# Designing a minibinder for an ankyrin repeat protein

How can a small protein cover oily side chains without stranding the polar groups beside them? This site, on an ankyrin repeat domain-containing protein from Pasteurellaceae, mixes hydrophobic residues with exposed backbone and charged arginines. All structures and binding outcomes here come from computation, not measurement.

Target sequence: MIFYTLLNAGADPNIPNQDNLIPLRMCIRYPERLDLLELMLKKGGDVHYFNGQFELIEGMRKYNGNKPEFKAVIELLEKYA

Starting binder, 66 residues: MSDIEKANSLYKSGKYEESLELLVKVVREAKTKKERAEAANVFAFYLLGPPPIDPKIAEPFLDKLN

A model of the two together, with the target as the first chain:
Amino acid sequence: MIFYTLLNAGADPNIPNQDNLIPLRMCIRYPERLDLLELMLKKGGDVHYFNGQFELIEGMRKYNGNKPEFKAVIELLEKYA
Amino acid sequence: MSDIEKANSLYKSGKYEESLELLVKVVREAKTKKERAEAANVFAFYLLGPPPIDPKIAEPFLDKLN
Repeated sequence: MIFYTLLNAGADPNIPNQDNLIPLRMCIRYPERLDLLELMLKKGGDVHYFNGQFELIEGMRKYNGNKPEFKAVIELLEKYA
Repeated sequence: MSDIEKANSLYKSGKYEESLELLVKVVREAKTKKERAEAANVFAFYLLGPPPIDPKIAEPFLDKLN
């Protein structure tokens, strides 16, 4: 609800913060909130967003691919890859 | 010091209502799509944290974005 309102008010899912993290990347810190993650993806959050070192989905595959707590997150990101 | 920079300083100081009130002002007064997006994204980042602002605190300010 709140994030849907912010997106409609003009928020852009691909504008990063000062650490070069887009909202989609920040949502991954809450792996139980798949509803929030999918909202960002449906509104155009870029799974291939390049943070200066690697694309978001590349980093998730490489560093989190074997972690059970991120399994559902990675599956959802792959759906939009 | 920009209004966005002031809002970030207020957020870091734990003055959440003051920070969000300033962000609402920036969004409502924005003259470009980019300016509006930047301010609305800062609001979103405050809700994501760390620390995330309590949605109950943030909700009245969302009503003011129009």

Each trial alters the working design, the best so far, and is compared with it. Edits always name binder residues.

## Helix 3 and the loop after it

Trial 1. Is there any binding benefit from A40P, L48M and P52L?

Prediction: None; they are a major liability. Binder A40 rests on target A11, L48 contacts target F3, P23, M26 and C27, and P52 grazes target Y30. The variant has no reliable pose, but proline, lacking a backbone NH, may disrupt helix 3.

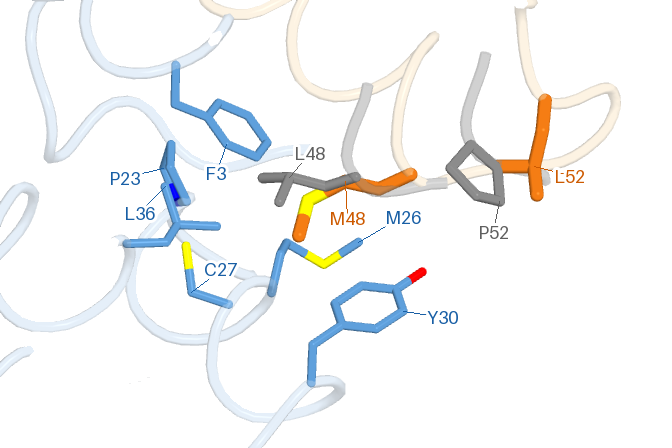
L48M and P52L near target F3, M26 and Y30, with old side chains gray, new ones orange and target residues blue. Here and below, any dashes link polar atoms that lie close in one sampled model; the text goes by what most predictions agree on, which may be fewer bonds.

Trial 2. What do A37V, F43Y and L47Q do to affinity?

Prediction: They lower it sharply, leaving the pose uncertain. Binder A37 skims the target's G10–I15 loop, F43 meets target L6, and L47 covers target I2 and F3. Adding polar groups at those last two oily contacts could be costly.

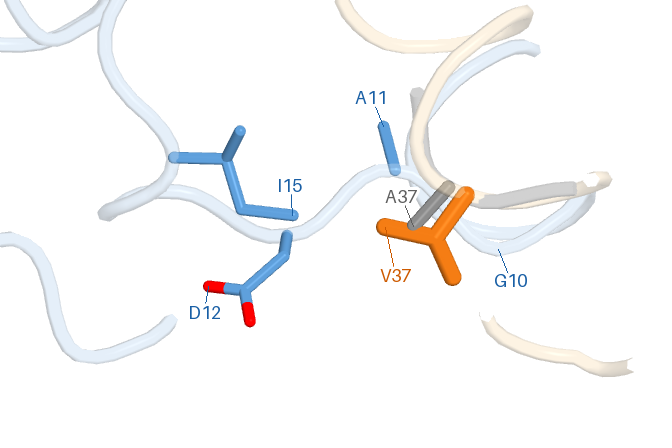
A37V beside target G10, A11, D12 and I15.

Trial 3. Would A40R, A44Y and G49A tighten or loosen the grip?

Prediction: Loosen it greatly. The binder's two alanines sit against target A11 and F3, while G49 brushes target M26, R29 and Y30. No convincing pose emerges; arginine and tyrosine may be too large here.

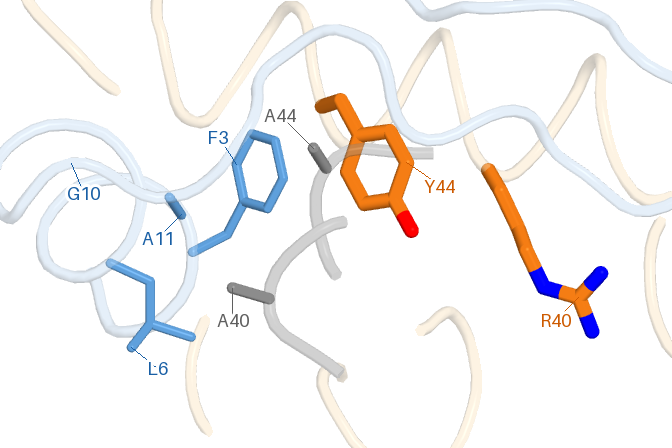
A44Y and A40R near target F3, L6 and A11.

Trial 4. Does the A44S, L48K, E59R variant bind more strongly?

Prediction: No, it appears far weaker, with no dependable pose. Binder A44 and L48 both touch target F3, and E59 touches target I2. A hydroxyl and a charge probably suit the surface around that phenylalanine poorly.

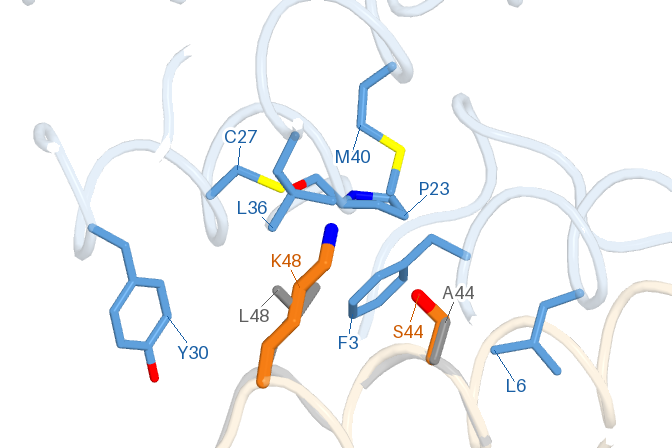
L48K and A44S, laid onto the earlier pose, near target F3, P23 and C27.

Trial 5. Will the target be held less tightly after R36L and N41Y?

Prediction: Yes, much less tightly. Binder R36 hydrogen-bonds to the backbone of target A9, and N41 to that of target D12 and I15. The new pose is unresolved, but leucine's side chain cannot hydrogen-bond, and tyrosine is unlikely to copy asparagine's compact pair of bonds.

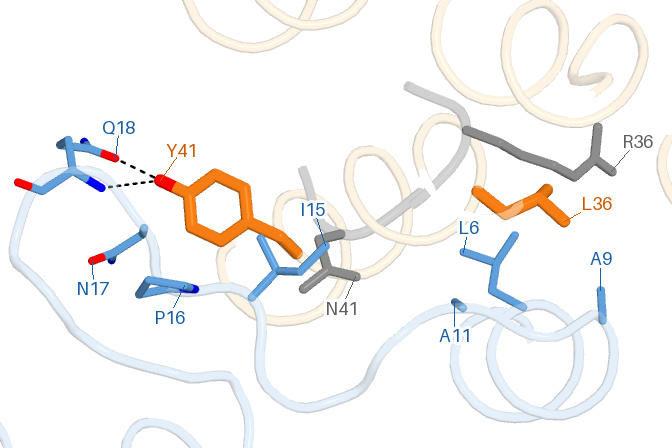
N41Y and R36L near target A9, A11 and I15.

Trial 6. Judge the F45R, L48Y, P50R variant: does binding drop?

Prediction: Yes, steeply, and no trustworthy pose remains. Binder F45 spans target P16, N17, I22, P23 and M26, with L48 alongside and P50 against target R29. The arginines plausibly put one charge on a largely oily patch and another beside a like charge.

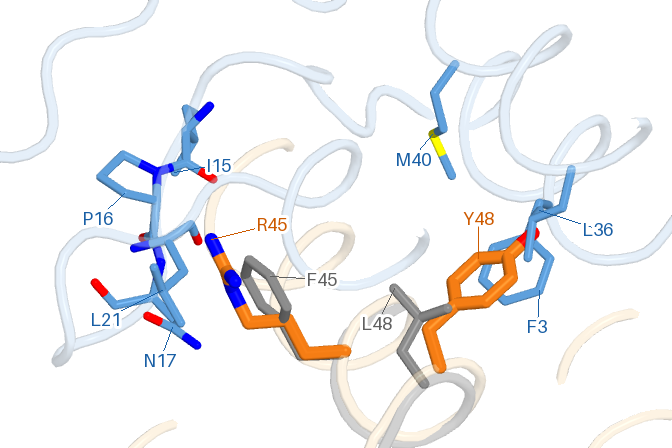
L48Y and F45R, laid onto the earlier pose, near target F3, P16 and N17.

## Helix 3 and its flanking helices

Trial 7. Does binding benefit from V27I, A44I and P55E?

Prediction: Yes, greatly, and this becomes the working design. Binder A44 reaches only target F3, whereas I44 contacts target F3, L6, L7, P23 and M40. Binder E55 keeps proline's contact with target I2, and I27 has no lasting contact. Filling a hydrophobic hollow at position 44 is the likeliest explanation, though that edit is not isolated.

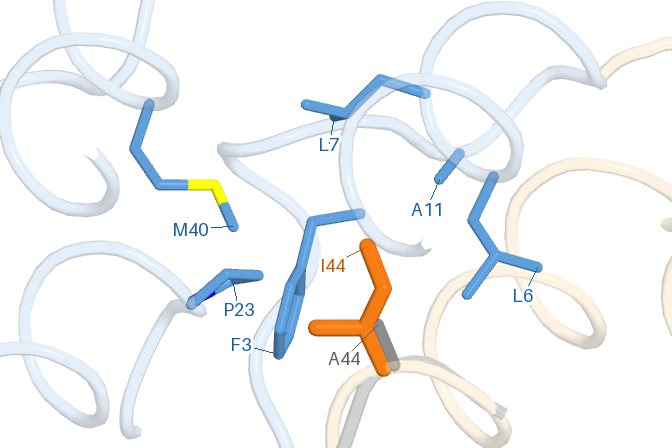
A44I among target F3, L6, L7, P23 and M40.

Trial 8. How do N41H, G49Y and L65F affect affinity?

Prediction: They lower it considerably. Binder H41 still touches target I15 but loses asparagine's bonds to the target's D12 and I15 backbone. Binder Y49 gains a hydrogen bond to target D19, and F65 settles on target T5 and L6. These additions apparently cannot offset the losses.

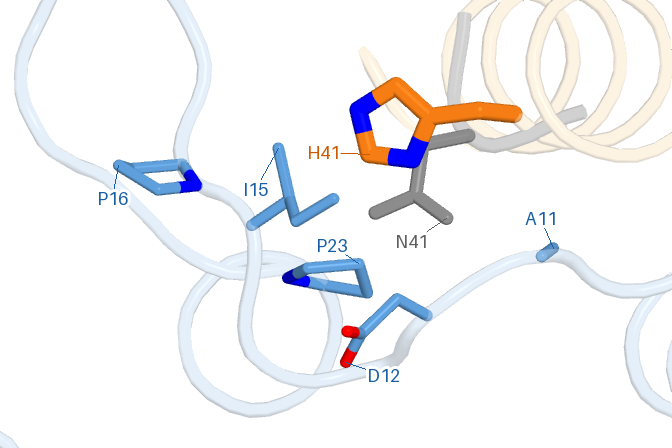
N41H beside target D12, I15 and P16.

Trial 9. Would R36I and E55F strengthen or weaken the hold?

Prediction: Weaken it. Binder I36 loses arginine's hydrogen bond to the target's A9 backbone and only grazes that residue. Binder F55 adds target F3 to its contact with target I2, so extra hydrophobic contact does not guarantee a gain.

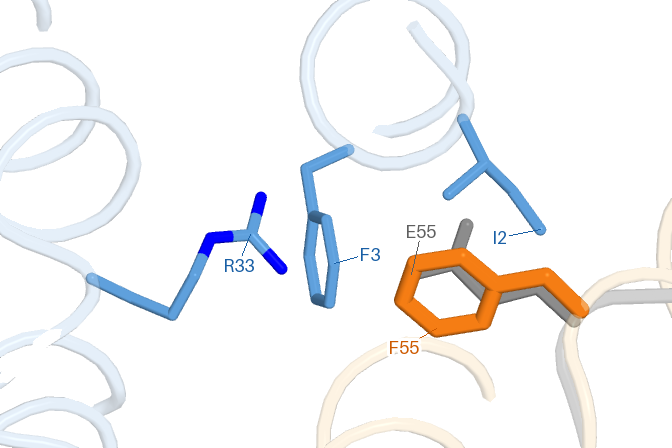
E55F near target I2, F3 and R33.

Trial 10. Is the M1P, E59Q variant a stronger binder?

Prediction: No, it appears weaker. Binder position 1 stays clear of the target, and Q59, like E59, only brushes target I2. The contacts do not explain the decline.

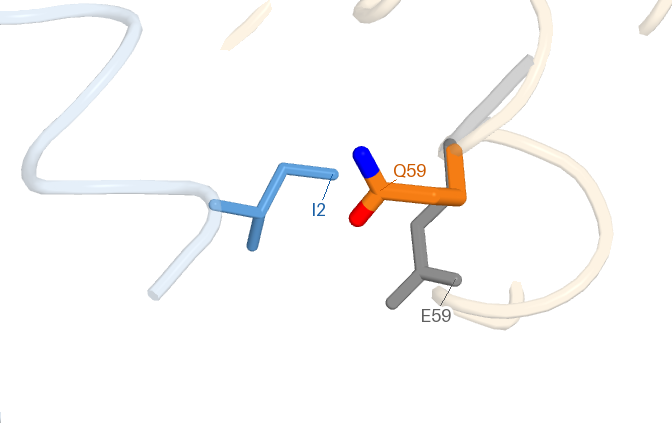
E59Q beside target I2.

## Around target I15 and M26

Trial 11. Will binding be looser after E38F, L48D and L62M?

Prediction: Yes, far looser. Binder D48 forms a salt bridge with target R29 but gives up leucine's packing on target F3, C27 and Y30, probably a poor exchange. Binder F38 touches target I15 less than glutamate does, while M62 keeps leucine's partners.

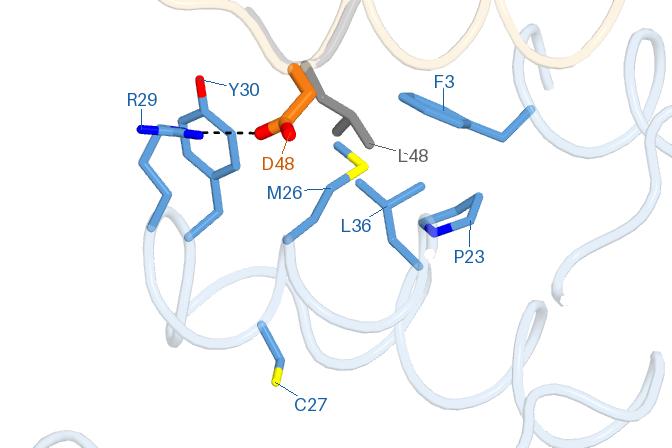
L48D among target F3, M26, C27, R29 and Y30.

Trial 12. Judge A40W, F45N and P52M together: does binding fall?

Prediction: Yes, sharply. Binder W40 spreads from target A11 onto L6, A9 and G10, and M52 leans on target Y30. However, binder N45 retains only target M26, losing P16, N17 and P23. Removing the broad aromatic ring may outweigh the additions, or tryptophan may crowd its site.

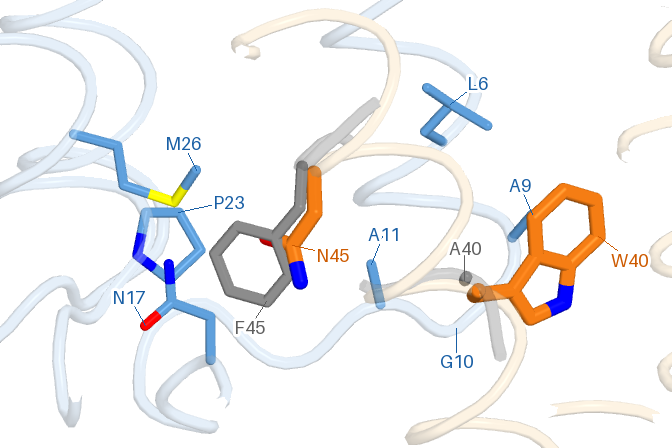
F45N and A40W near target L6, A11, P23 and M26.

Trial 13. Is anything gained from I27V, E38T and K64E?

Prediction: No benefit, no harm, so the working design stays. Binder T38 loosens the contact with target I15, and positions 27 and 64 make no lasting contact. Restoring valine without evident cost suggests V27I contributed little in trial 7.

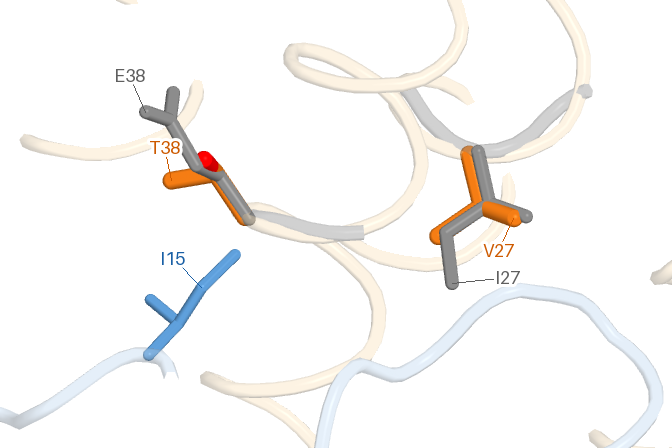
E38T and I27V, with target I15.

## From helix 2 to helix 4

Trial 14. What do E17D, K34R and P50D do to affinity?

Prediction: They raise it, and all three are carried forward. Binder D50 replaces proline's packing on target R29 with a salt bridge. Binder R34 newly reaches target I15, while D17 stays off the interface. Unlike D48, this aspartate pairs with the arginine without sacrificing leucine, which may explain part of the gain.

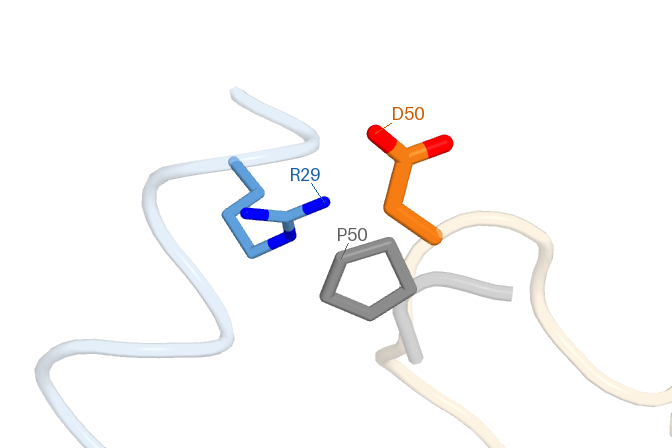
P50D beside target R29.

Trial 15. Would A40I and L47P tighten or loosen the grip?

Prediction: Loosen it substantially. Binder I40 adds target L6, A9 and G10 to alanine's contact, but P47 loses target I2 and keeps only F3. Proline may distort the end of helix 3, and neighboring binder I44 loses touch with target M40.

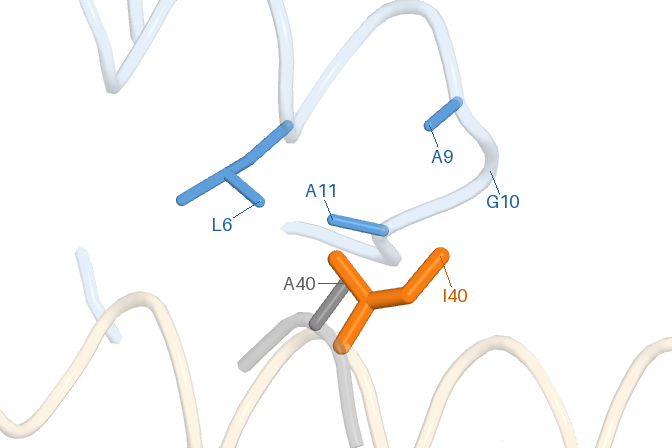
A40I against target L6, A9, G10 and A11.

Trial 16. Does the F43Y, L48E, L62W variant bind more strongly?

Prediction: No, it appears much weaker, and its pose is uncertain. Binder F43, L48 and L62 all cover hydrophobic target residues, including I2, F3 and L6. Burying glutamate's charge is one plausible cost; the added hydroxyl and bulk may be others.

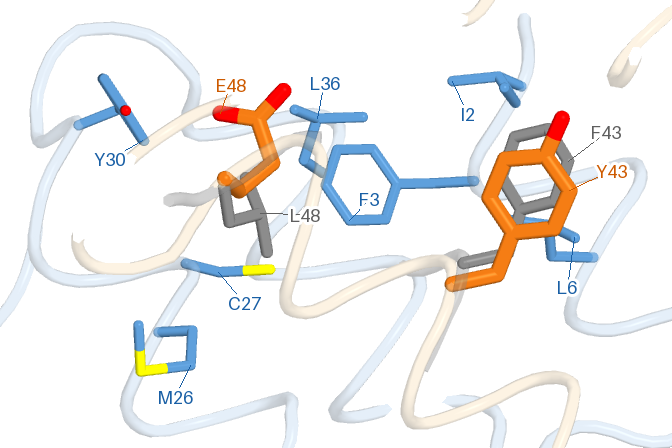
L48E and F43Y near target F3, L6, M26 and C27.

Trial 17. Will the target be bound less tightly after Y46H and L62A?

Prediction: No, more tightly, and both edits join the working design. Binder A62 keeps target I2 but gives up T5 and L6, while L65 now packs against target A9. Binder position 46 has no steady contact before or after. A smaller side chain might let helix 4 settle differently, but the contacts leave the cause unclear.

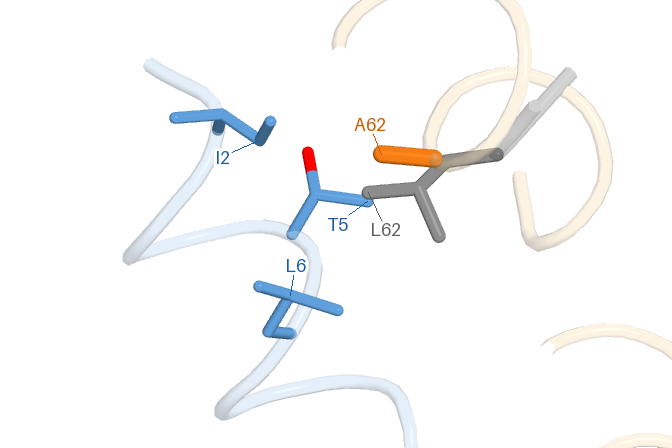
L62A near target I2, T5 and L6.

Trial 18. Judge the F43H, L65Y variant: does binding drop?

Prediction: Yes, heavily. Binder H43 still meets target L6, but with a more polar ring. Binder Y65 loses leucine's contact with target A9, and A62 leaves target I2, suggesting that helix 4 lifts away.

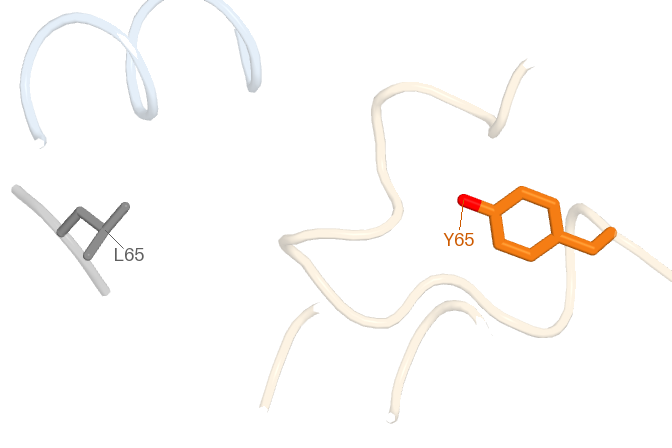
L65Y, with the old binder laid onto the new pose and no target residue close enough to draw.

## What this target wants

The best design comes from trial 17 and carries E17D, V27I, K34R, A44I, Y46H, P50D, P55E and L62A. It has a confidently modelled interface and is predicted to bind far better than the start.

Final binder: MSDIEKANSLYKSGKYDESLELLVKVIREAKTKRERAEAANVFIFHLLGDPPIDEKIAEPFADKLN

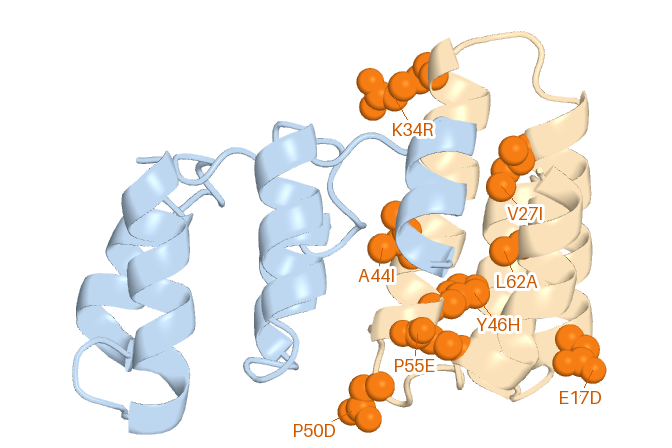
The final complex, target pale blue and binder pale orange, with side chains changed from the start as orange spheres.

Because edits come in groups, preferences at single positions are inferences. The predictions favor a hydrophobic face on binder helix 3: F43 on target L6, I44 among target F3, L6 and M40, F45 across target P16, P23 and M26, L47 on target I2 and F3, and L48 against target F3, M26, C27 and Y30. They also favor a small A40, and N41 to hydrogen-bond with the target's D12 and I15 backbone.

At the rim, they favor binder R34 and R36, small A62 and aliphatic L65, plus acidic residues at 50 and 55. In the final model, binder E55 pairs with target R33, although D50's bridge to target R29 does not persist.

The predictions argue against proline within helix 3, polar or charged replacements on its oily face, and added bulk that comes at the expense of those central contacts.